An asparagine near the end of a helix, its amide able to both give and take hydrogen bonds, marks this site on a GNAT family N-acetyltransferase from Pseudomonadota. Facing it is a 73-residue minibinder. All structures and effects described here are computed predictions, and real binding may differ.

Target: MPPVSVRSYHQDDHDALVALYALAFPDDSPWNAPRRMITDKIAAQPDGLLVGLDDDGTLIASVKAGYDGHRGWINSLAVHPHHRGKGHGKVMMDHALALLNNMGAVKVNLQIRGGNTSLKKYYESLGFEEEPRISMGILTEKGRATIKE

Starting binder: SDQDTDPNADRARRDYEFAYDEDGKPFVSSRRTSFYKRDKDGKLQLIRIIDKEFASINGRLVVVGEKDKEFKN

Predicted complex (target, then binder):
Amino acid sequence: MPPVSVRSYHQDDHDALVALYALAFPDDSPWNAPRRMITDKIAAQPDGLLVGLDDDGTLIASVKAGYDGHRGWINSLAVHPHHRGKGHGKVMMDHALALLNNMGAVKVNLQIRGGNTSLKKYYESLGFEEEPRISMGILTEKGRATIKE
Amino acid sequence: SDQDTDPNADRARRDYEFAYDEDGKPFVSSRRTSFYKRDKDGKLQLIRIIDKEFASINGRLVVVGEKDKEFKN
Repeated sequence: MPPVSVRSYHQDDHDALVALYALAFPDDSPWNAPRRMITDKIAAQPDGLLVGLDDDGTLIASVKAGYDGHRGWINSLAVHPHHRGKGHGKVMMDHALALLNNMGAVKVNLQIRGGNTSLKKYYESLGFEEEPRISMGILTEKGRATIKE
Repeated sequence: SDQDTDPNADRARRDYEFAYDEDGKPFVSSRRTSFYKRDKDGKLQLIRIIDKEFASINGRLVVVGEKDKEFKN
């Protein structure tokens, strides 16, 4: 039996997942950003949002999986701080990879903030390899408007 | 495995179940795709469900069952 039960997100999970994201990503965005992370994913590709539950049915983990027709992507792996170090992240990732395989993805990518060597080593332990790529980004007009107050 | 689609649907929802192979690795063991179409009032109505079952055979995901049910509105 895996230490966490994994299933698709349901609407009733919303508030619990908002709370998890606020705990897991405290420096990423204002209070409304966790709600946006969920609603944007549900609007774009709802079947790629997985949640992990403990034995009591408490939501303690989540991961976003996306397939863009070329590559699978893993985003926003979150494990409740009090449940870290117990293999839950690996369980979530294994399920996300299984889901992306079912969607038809032949390769799965993720991104790590520069300088996070511990997270890089973690993903290497799961079988990921660093790819020699230059990452290029540009803000859309919507993104530029959001930054301006 | 290919995603199920329906050209008559305005929205689809997918629900997954997982099983574990002999090495303890998870795989998708079943997928339910529910298709919806908006009526003239804009309310989503369920019009079709496709259920697929999968087995992991030599590390490959193989469809081993399928049901396809349509609903009239």

Every substitution is made in the binder, and each variant is compared with its parent, the best design so far.

Problem: Is the P26L variant predicted to bind more tightly or more loosely than the parent?

Solution: More loosely. On the binder's second strand, P26 rests against the target's helical D94 and H95. Leucine keeps these contacts and reaches A98, but binder Y20 loses its packing and hydrogen bond with H95. The bulkier side chain may unsettle that pairing.

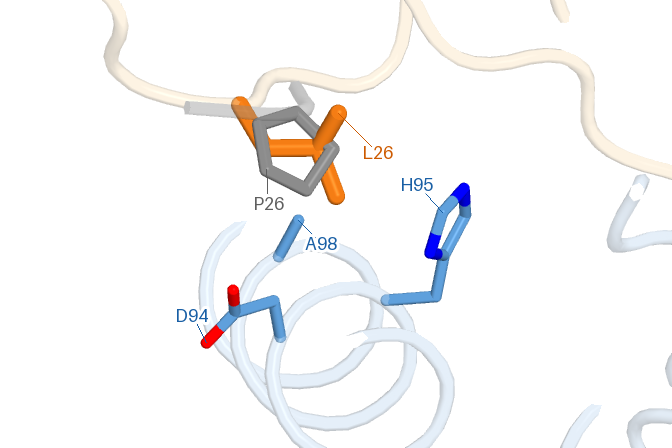
P26L beside target D94, H95 and A98, with the old side chain gray, the new one orange and target residues blue. Throughout, dashed lines are the polar contacts of just the one model drawn; a bond that most other predictions lack is treated as absent in the text.

Problem: Would ordering F18M be expected to give me a better binder?

Solution: No, a far worse one. F18, on the binder's first strand, lies against target H95 and A98. With methionine, no reliable complex is predicted, suggesting that a flexible chain is a poor stand-in for the flat ring.

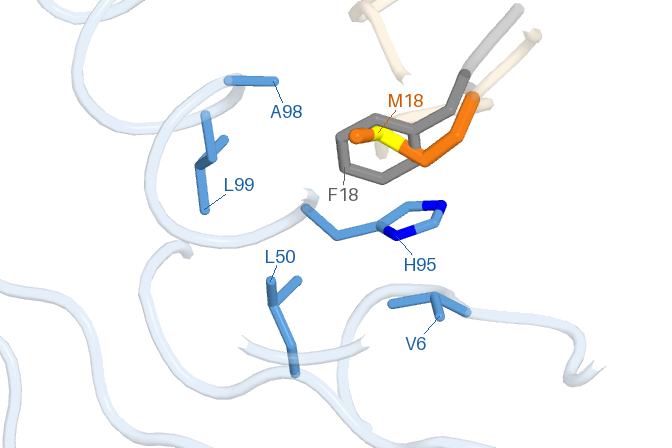
F18M with target V6, L50, H95, A98 and L99.

Problem: F27V: keep or toss?

Solution: Toss; predicted binding worsens. Either side chain at this second-strand position only grazes target A98. Elsewhere, binder R11 and R13 gain hydrogen bonds to the target backbone, while binder Y16 gains packing on N102 but loses its hydrogen bond to D47. The cost may be indirect, through a shift in how the sheet sits.

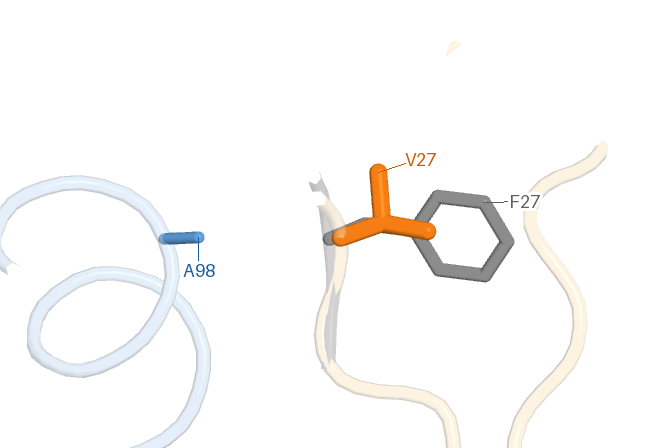
F27V beside target A98.

Problem: Is it correct that the S1H and F18T variant outperforms the parent?

Solution: Incorrect; it is predicted to underperform badly, with no trustworthy pose. S1, in the binder's opening loop, only brushes target M103, whereas threonine removes the ring covering H95 and A98. The lost ring is the likelier cause, though the substitutions are not separated.

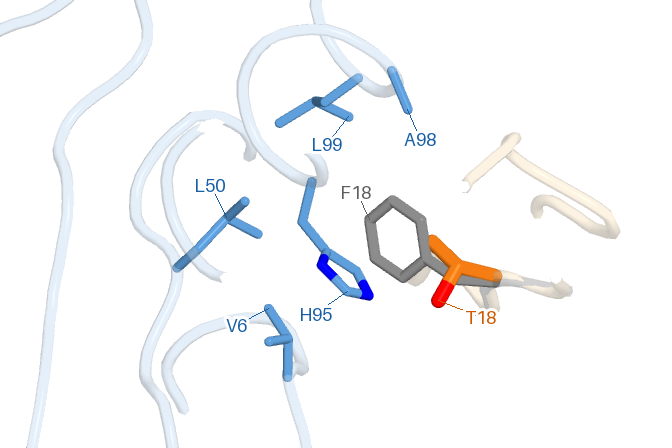
F18T, laid onto the parent's pose, with target V6, L50, H95, A98 and L99.

Problem: Is the Y20F and R31P variant modelled as worse at binding than the parent?

Solution: Yes, worse, and its placement is uncertain. The binder's first-strand Y20 packs against target P2 and H95 and hydrogen-bonds to H95, while second-strand R31 hydrogen-bonds to N102. Both polar groups disappear, and proline can distort a strand, so either substitution could be responsible.

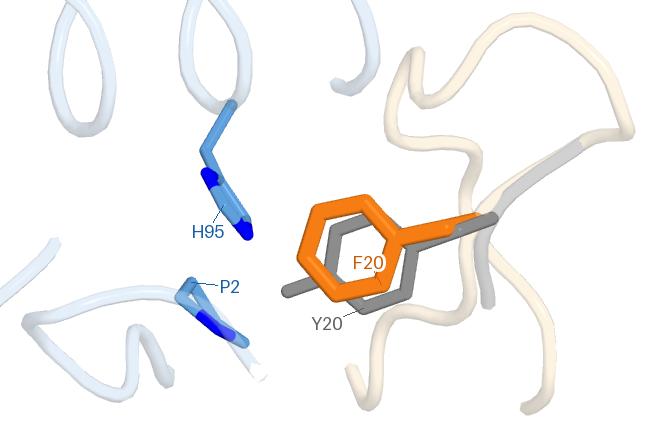
Y20F near target P2 and H95.

Problem: How does R13W change predicted binding?

Solution: It leaves it about as is. The arginine, on the binder's first strand, hardly reaches target Y9. Tryptophan settles against target P46 instead, but this apparently peripheral contact brings no clear benefit, and the parent stays.

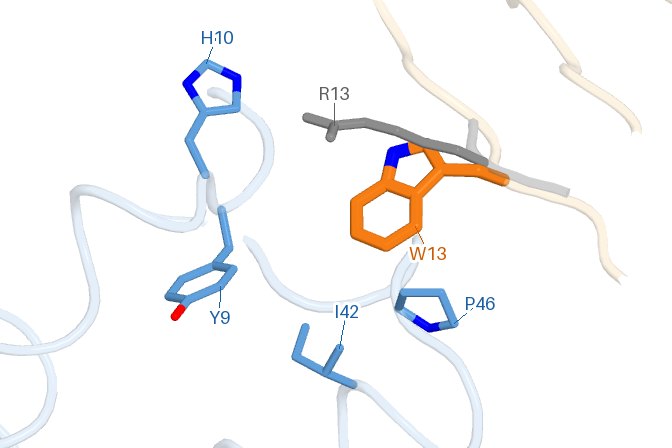
R13W among target Y9, H10, I42 and P46.

Problem: Is the Q3M and F18H variant a tighter or a looser binder in the prediction?

Solution: Far looser, with no dependable arrangement. In the parent, loop residue Q3 touches target M103. Histidine keeps a ring at binder position 18, but a smaller, more polar one that may suit the surface around target A98 poorly. The methionine's share is unknown.

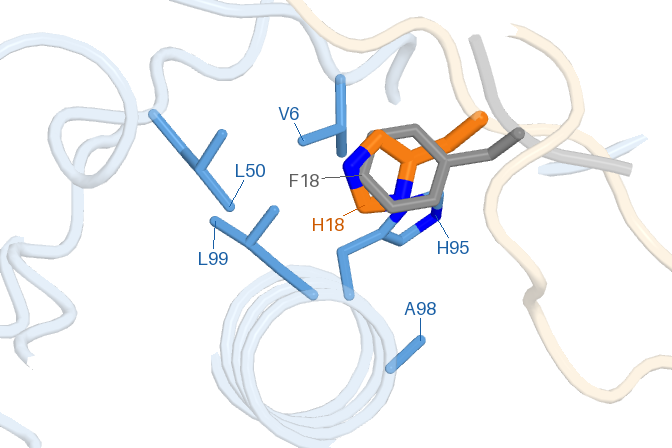
F18H with target V6, L50, H95, A98 and L99.

Problem: Would ordering Q3L be expected to give me a better binder?

Solution: Yes, a better binder, and it becomes the parent. Glutamine and leucine both lean on target M103 from the opening loop, so the contacts alone do not explain the gain. Plausibly, a hydrocarbon side chain matches the greasy methionine better than an amide does.

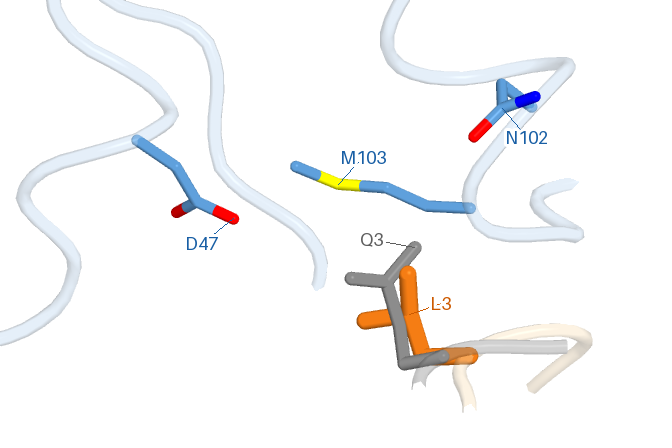
Q3L near target D47, N102 and M103.

Problem: Y20W: keep or toss?

Solution: Toss; modelled binding worsens. Tryptophan still lies against target H95 but lacks the tyrosine's hydrogen bond. Binder F18 gains contact with L99, yet binder R31 loses its bond to the N102 backbone and binder F54 leaves N102. The larger ring may displace the sheet along the helix.

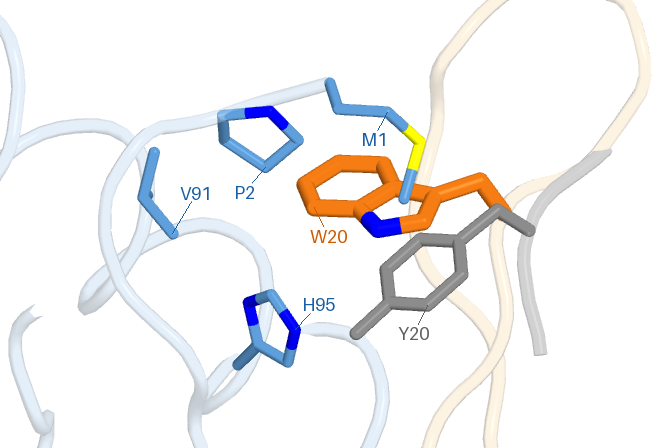
Y20W among target M1, P2, V91 and H95.

Problem: Is it correct that the L61N variant outperforms the parent?

Solution: Correct, as predicted, and it is carried forward. Leucine on the binder's fourth strand merely rests against target N102, whereas asparagine hydrogen-bonds to it. Giving that polar amide a matching partner probably accounts for the improvement.

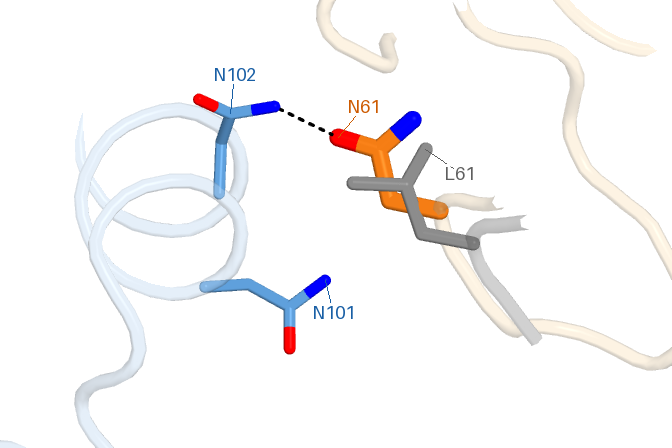
L61N beside target N101 and N102.

Problem: Is the Y16H and G65S variant modelled as worse at binding than the parent?

Solution: No, it is better, and both substitutions join the parent. On the binder's first strand, histidine retains the packing against target D47 and L99 but trades tyrosine's hydrogen bond to D47 for one to S8, on a target strand. Binder F18 also reaches target L50. Position 65, on the binder's fourth strand, makes no lasting target contact either way, but serine could steady the sheet, so the credit cannot be divided.

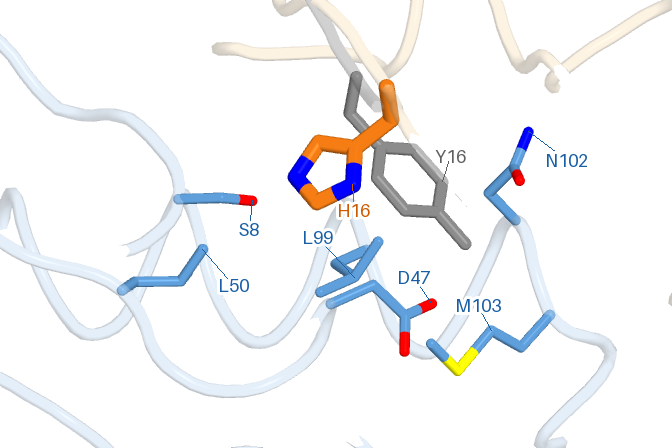
Y16H with target S8, D47, L50, L99, N102 and M103.

Problem: How do L3N and N61L together change predicted binding?

Solution: They erode it severely. Asparagine still touches target M103, but the binder's opening loop loses other holds: S1 leaves target Y67, and D2 loses its backbone hydrogen bond with M103. Leucine at 61 gives up the hydrogen bond to N102. Both positions lose chemistry that helped earlier, so both probably contribute.

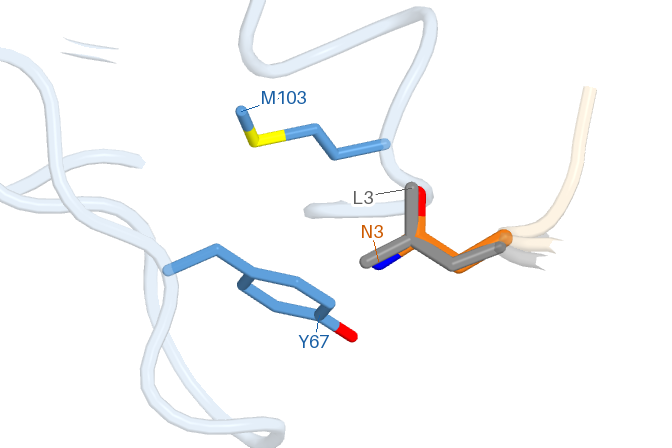
L3N near target Y67 and M103.

Problem: Is the R14V and V28N variant predicted to bind more tightly or more loosely?

Solution: Much more loosely, and no convincing complex emerges. The binder's first-strand R14 forms a salt bridge with target D47, while second-strand V28 sits against L99 and N102. The variant removes the charge pair and puts an amide by the leucine; this comparison cannot say which matters more.

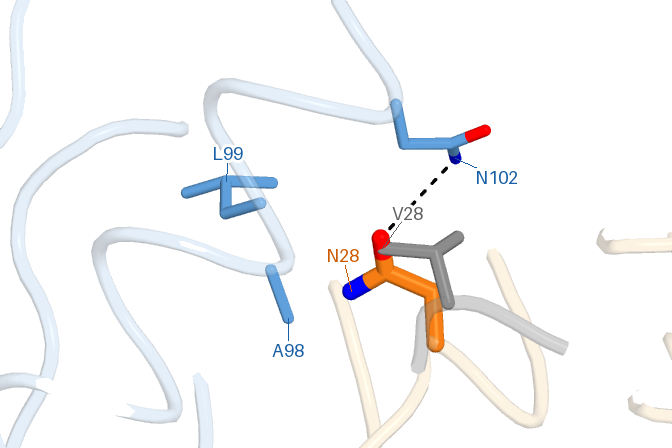
V28N with target A98, L99 and N102.

Problem: Would ordering V28D be expected to give me a better binder?

Solution: No, a far worse one, without a reliable pose. Valine suits a strand and offers a nonpolar surface to target L99. Aspartate favors strands less and would probably have to bury its charge. Position 28 is therefore sensitive even when changed alone.

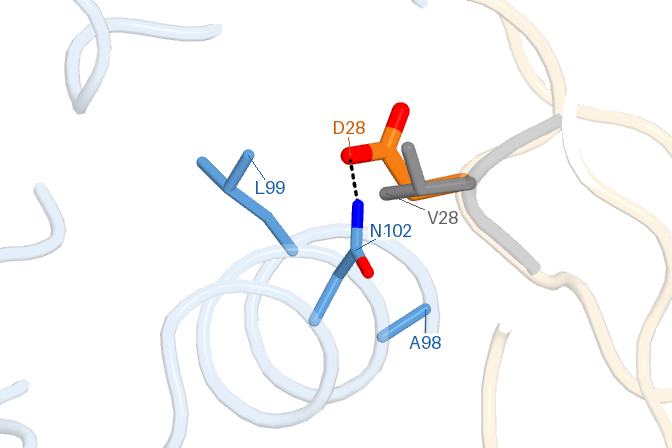
V28D with target A98, L99 and N102.

Problem: R14L: keep or toss?

Solution: Either; predicted binding is about the same, so the parent retains R14. Leucine preserves the packing against target D47 without the salt bridge. That charge pair seems dispensable, which makes V28N the likelier culprit in the earlier double variant.

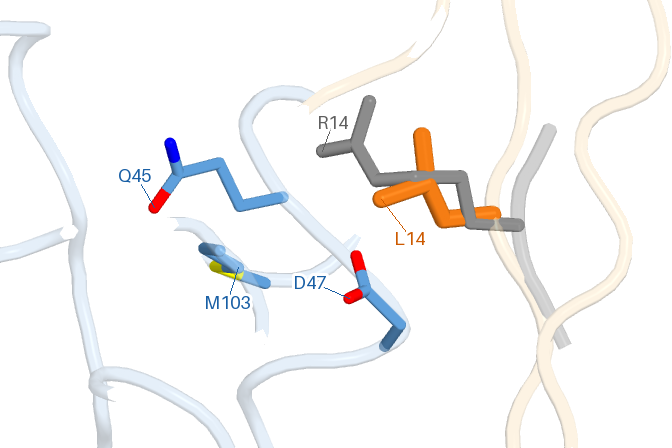
R14L near target Q45, D47 and M103.

Problem: Is it correct that the F18E variant outperforms the parent?

Solution: Incorrect; it is predicted to fall far short, and cannot be placed with confidence. Binder F18 now nestles among target L50, H95 and L99. A carboxylate there would probably pay heavily for shedding water beside the leucines.

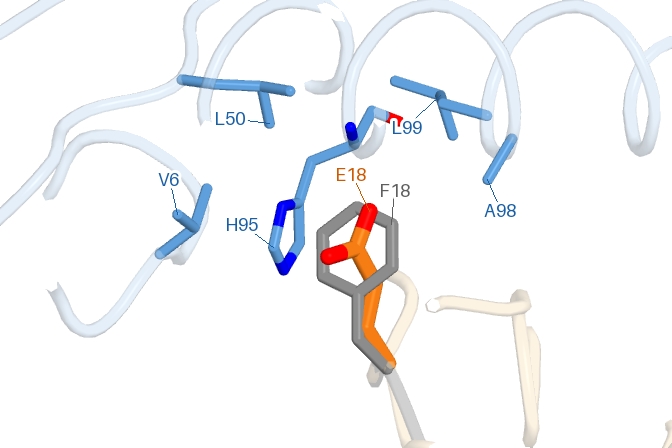
F18E, laid onto the parent's pose, with target V6, L50, H95, A98 and L99.

Problem: Is the S1Y and F18S variant modelled as worse at binding than the parent?

Solution: Yes, far worse, with its position unresolved. Binder S1 touches target Y67 in the parent, and tyrosine's effect there is not isolated. Serine at 18 is too small to cover target L50 and L99, which could be reason enough.

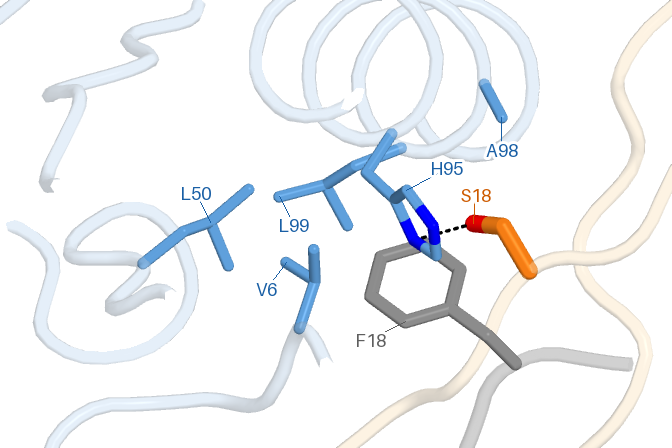
F18S with target V6, L50, H95, A98 and L99.

Problem: How does L3Y change predicted binding?

Solution: It erodes it sharply. Tyrosine stays against target M103 and adds a hydrogen bond to Q45, but binder S1 loses Y67 and binder D2 loses its backbone bond with M103. The bulky ring seems to pull the loop out of place, at a cost the new bond cannot repay.

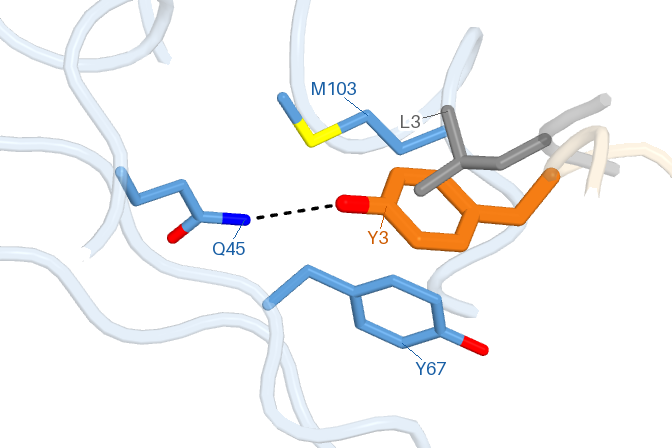
L3Y among target Q45, Y67 and M103.

Problem: Relative to the present parent, is F18M predicted to bind more tightly or more loosely?

Solution: More loosely, though by less than in the starting design. Methionine keeps target H95 and L99 and touches A98, but misses L50. Binder L3 gains contact with Y67, while binder H16 loses its hydrogen bond to S8. The improved interface may cushion the change, yet phenylalanine still appears to fit better.

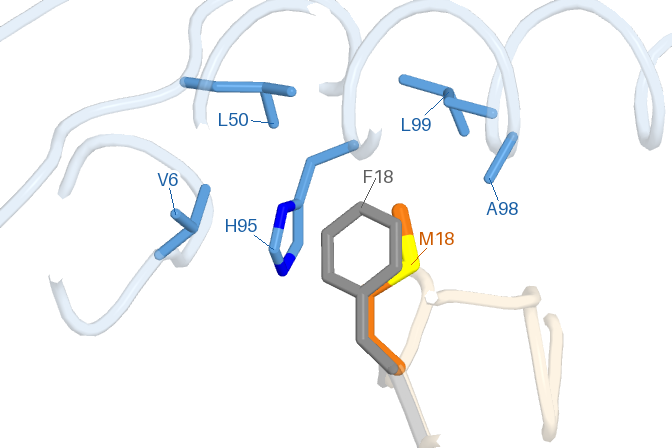
F18M in the later parent, with target V6, L50, H95, A98 and L99.

The best design overall carries Q3L, Y16H, L61N and G65S. It is predicted to bind far better than the starting design, and its interface is modelled with confidence.

Final binder: SDLDTDPNADRARRDHEFAYDEDGKPFVSSRRTSFYKRDKDGKLQLIRIIDKEFASINGRNVVVSEKDKEFKN

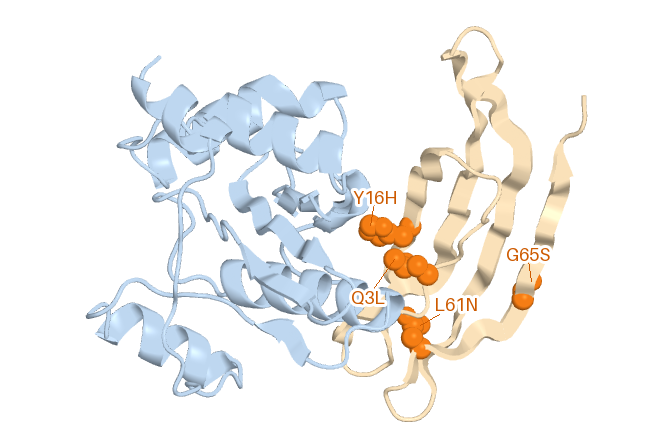
The final complex, with the target pale blue, the binder pale orange and the side chains that differ from the start as orange spheres.

The predictions favor a nonpolar center on this target: binder F18 against target L50, H95 and L99, with binder V28 against L99 and N102. Around it, they favor well-placed hydrogen bonds, from binder Y20 to target H95 and from binder R31 and N61 to target N102. Binder H16 adds a bond to target S8, though its benefit is seen only together with S65.

At the edges, they favor proline at binder position 26, phenylalanine at 27, and leucine at 3 against target M103, with the opening loop holding on to Y67 and the M103 backbone. Binder positions 13 and 14 appear more forgiving. They disfavor replacing F18, putting a polar or charged side chain at 28, and adding bulk at 3, 20 or 26, where a new contact can come at the expense of established ones.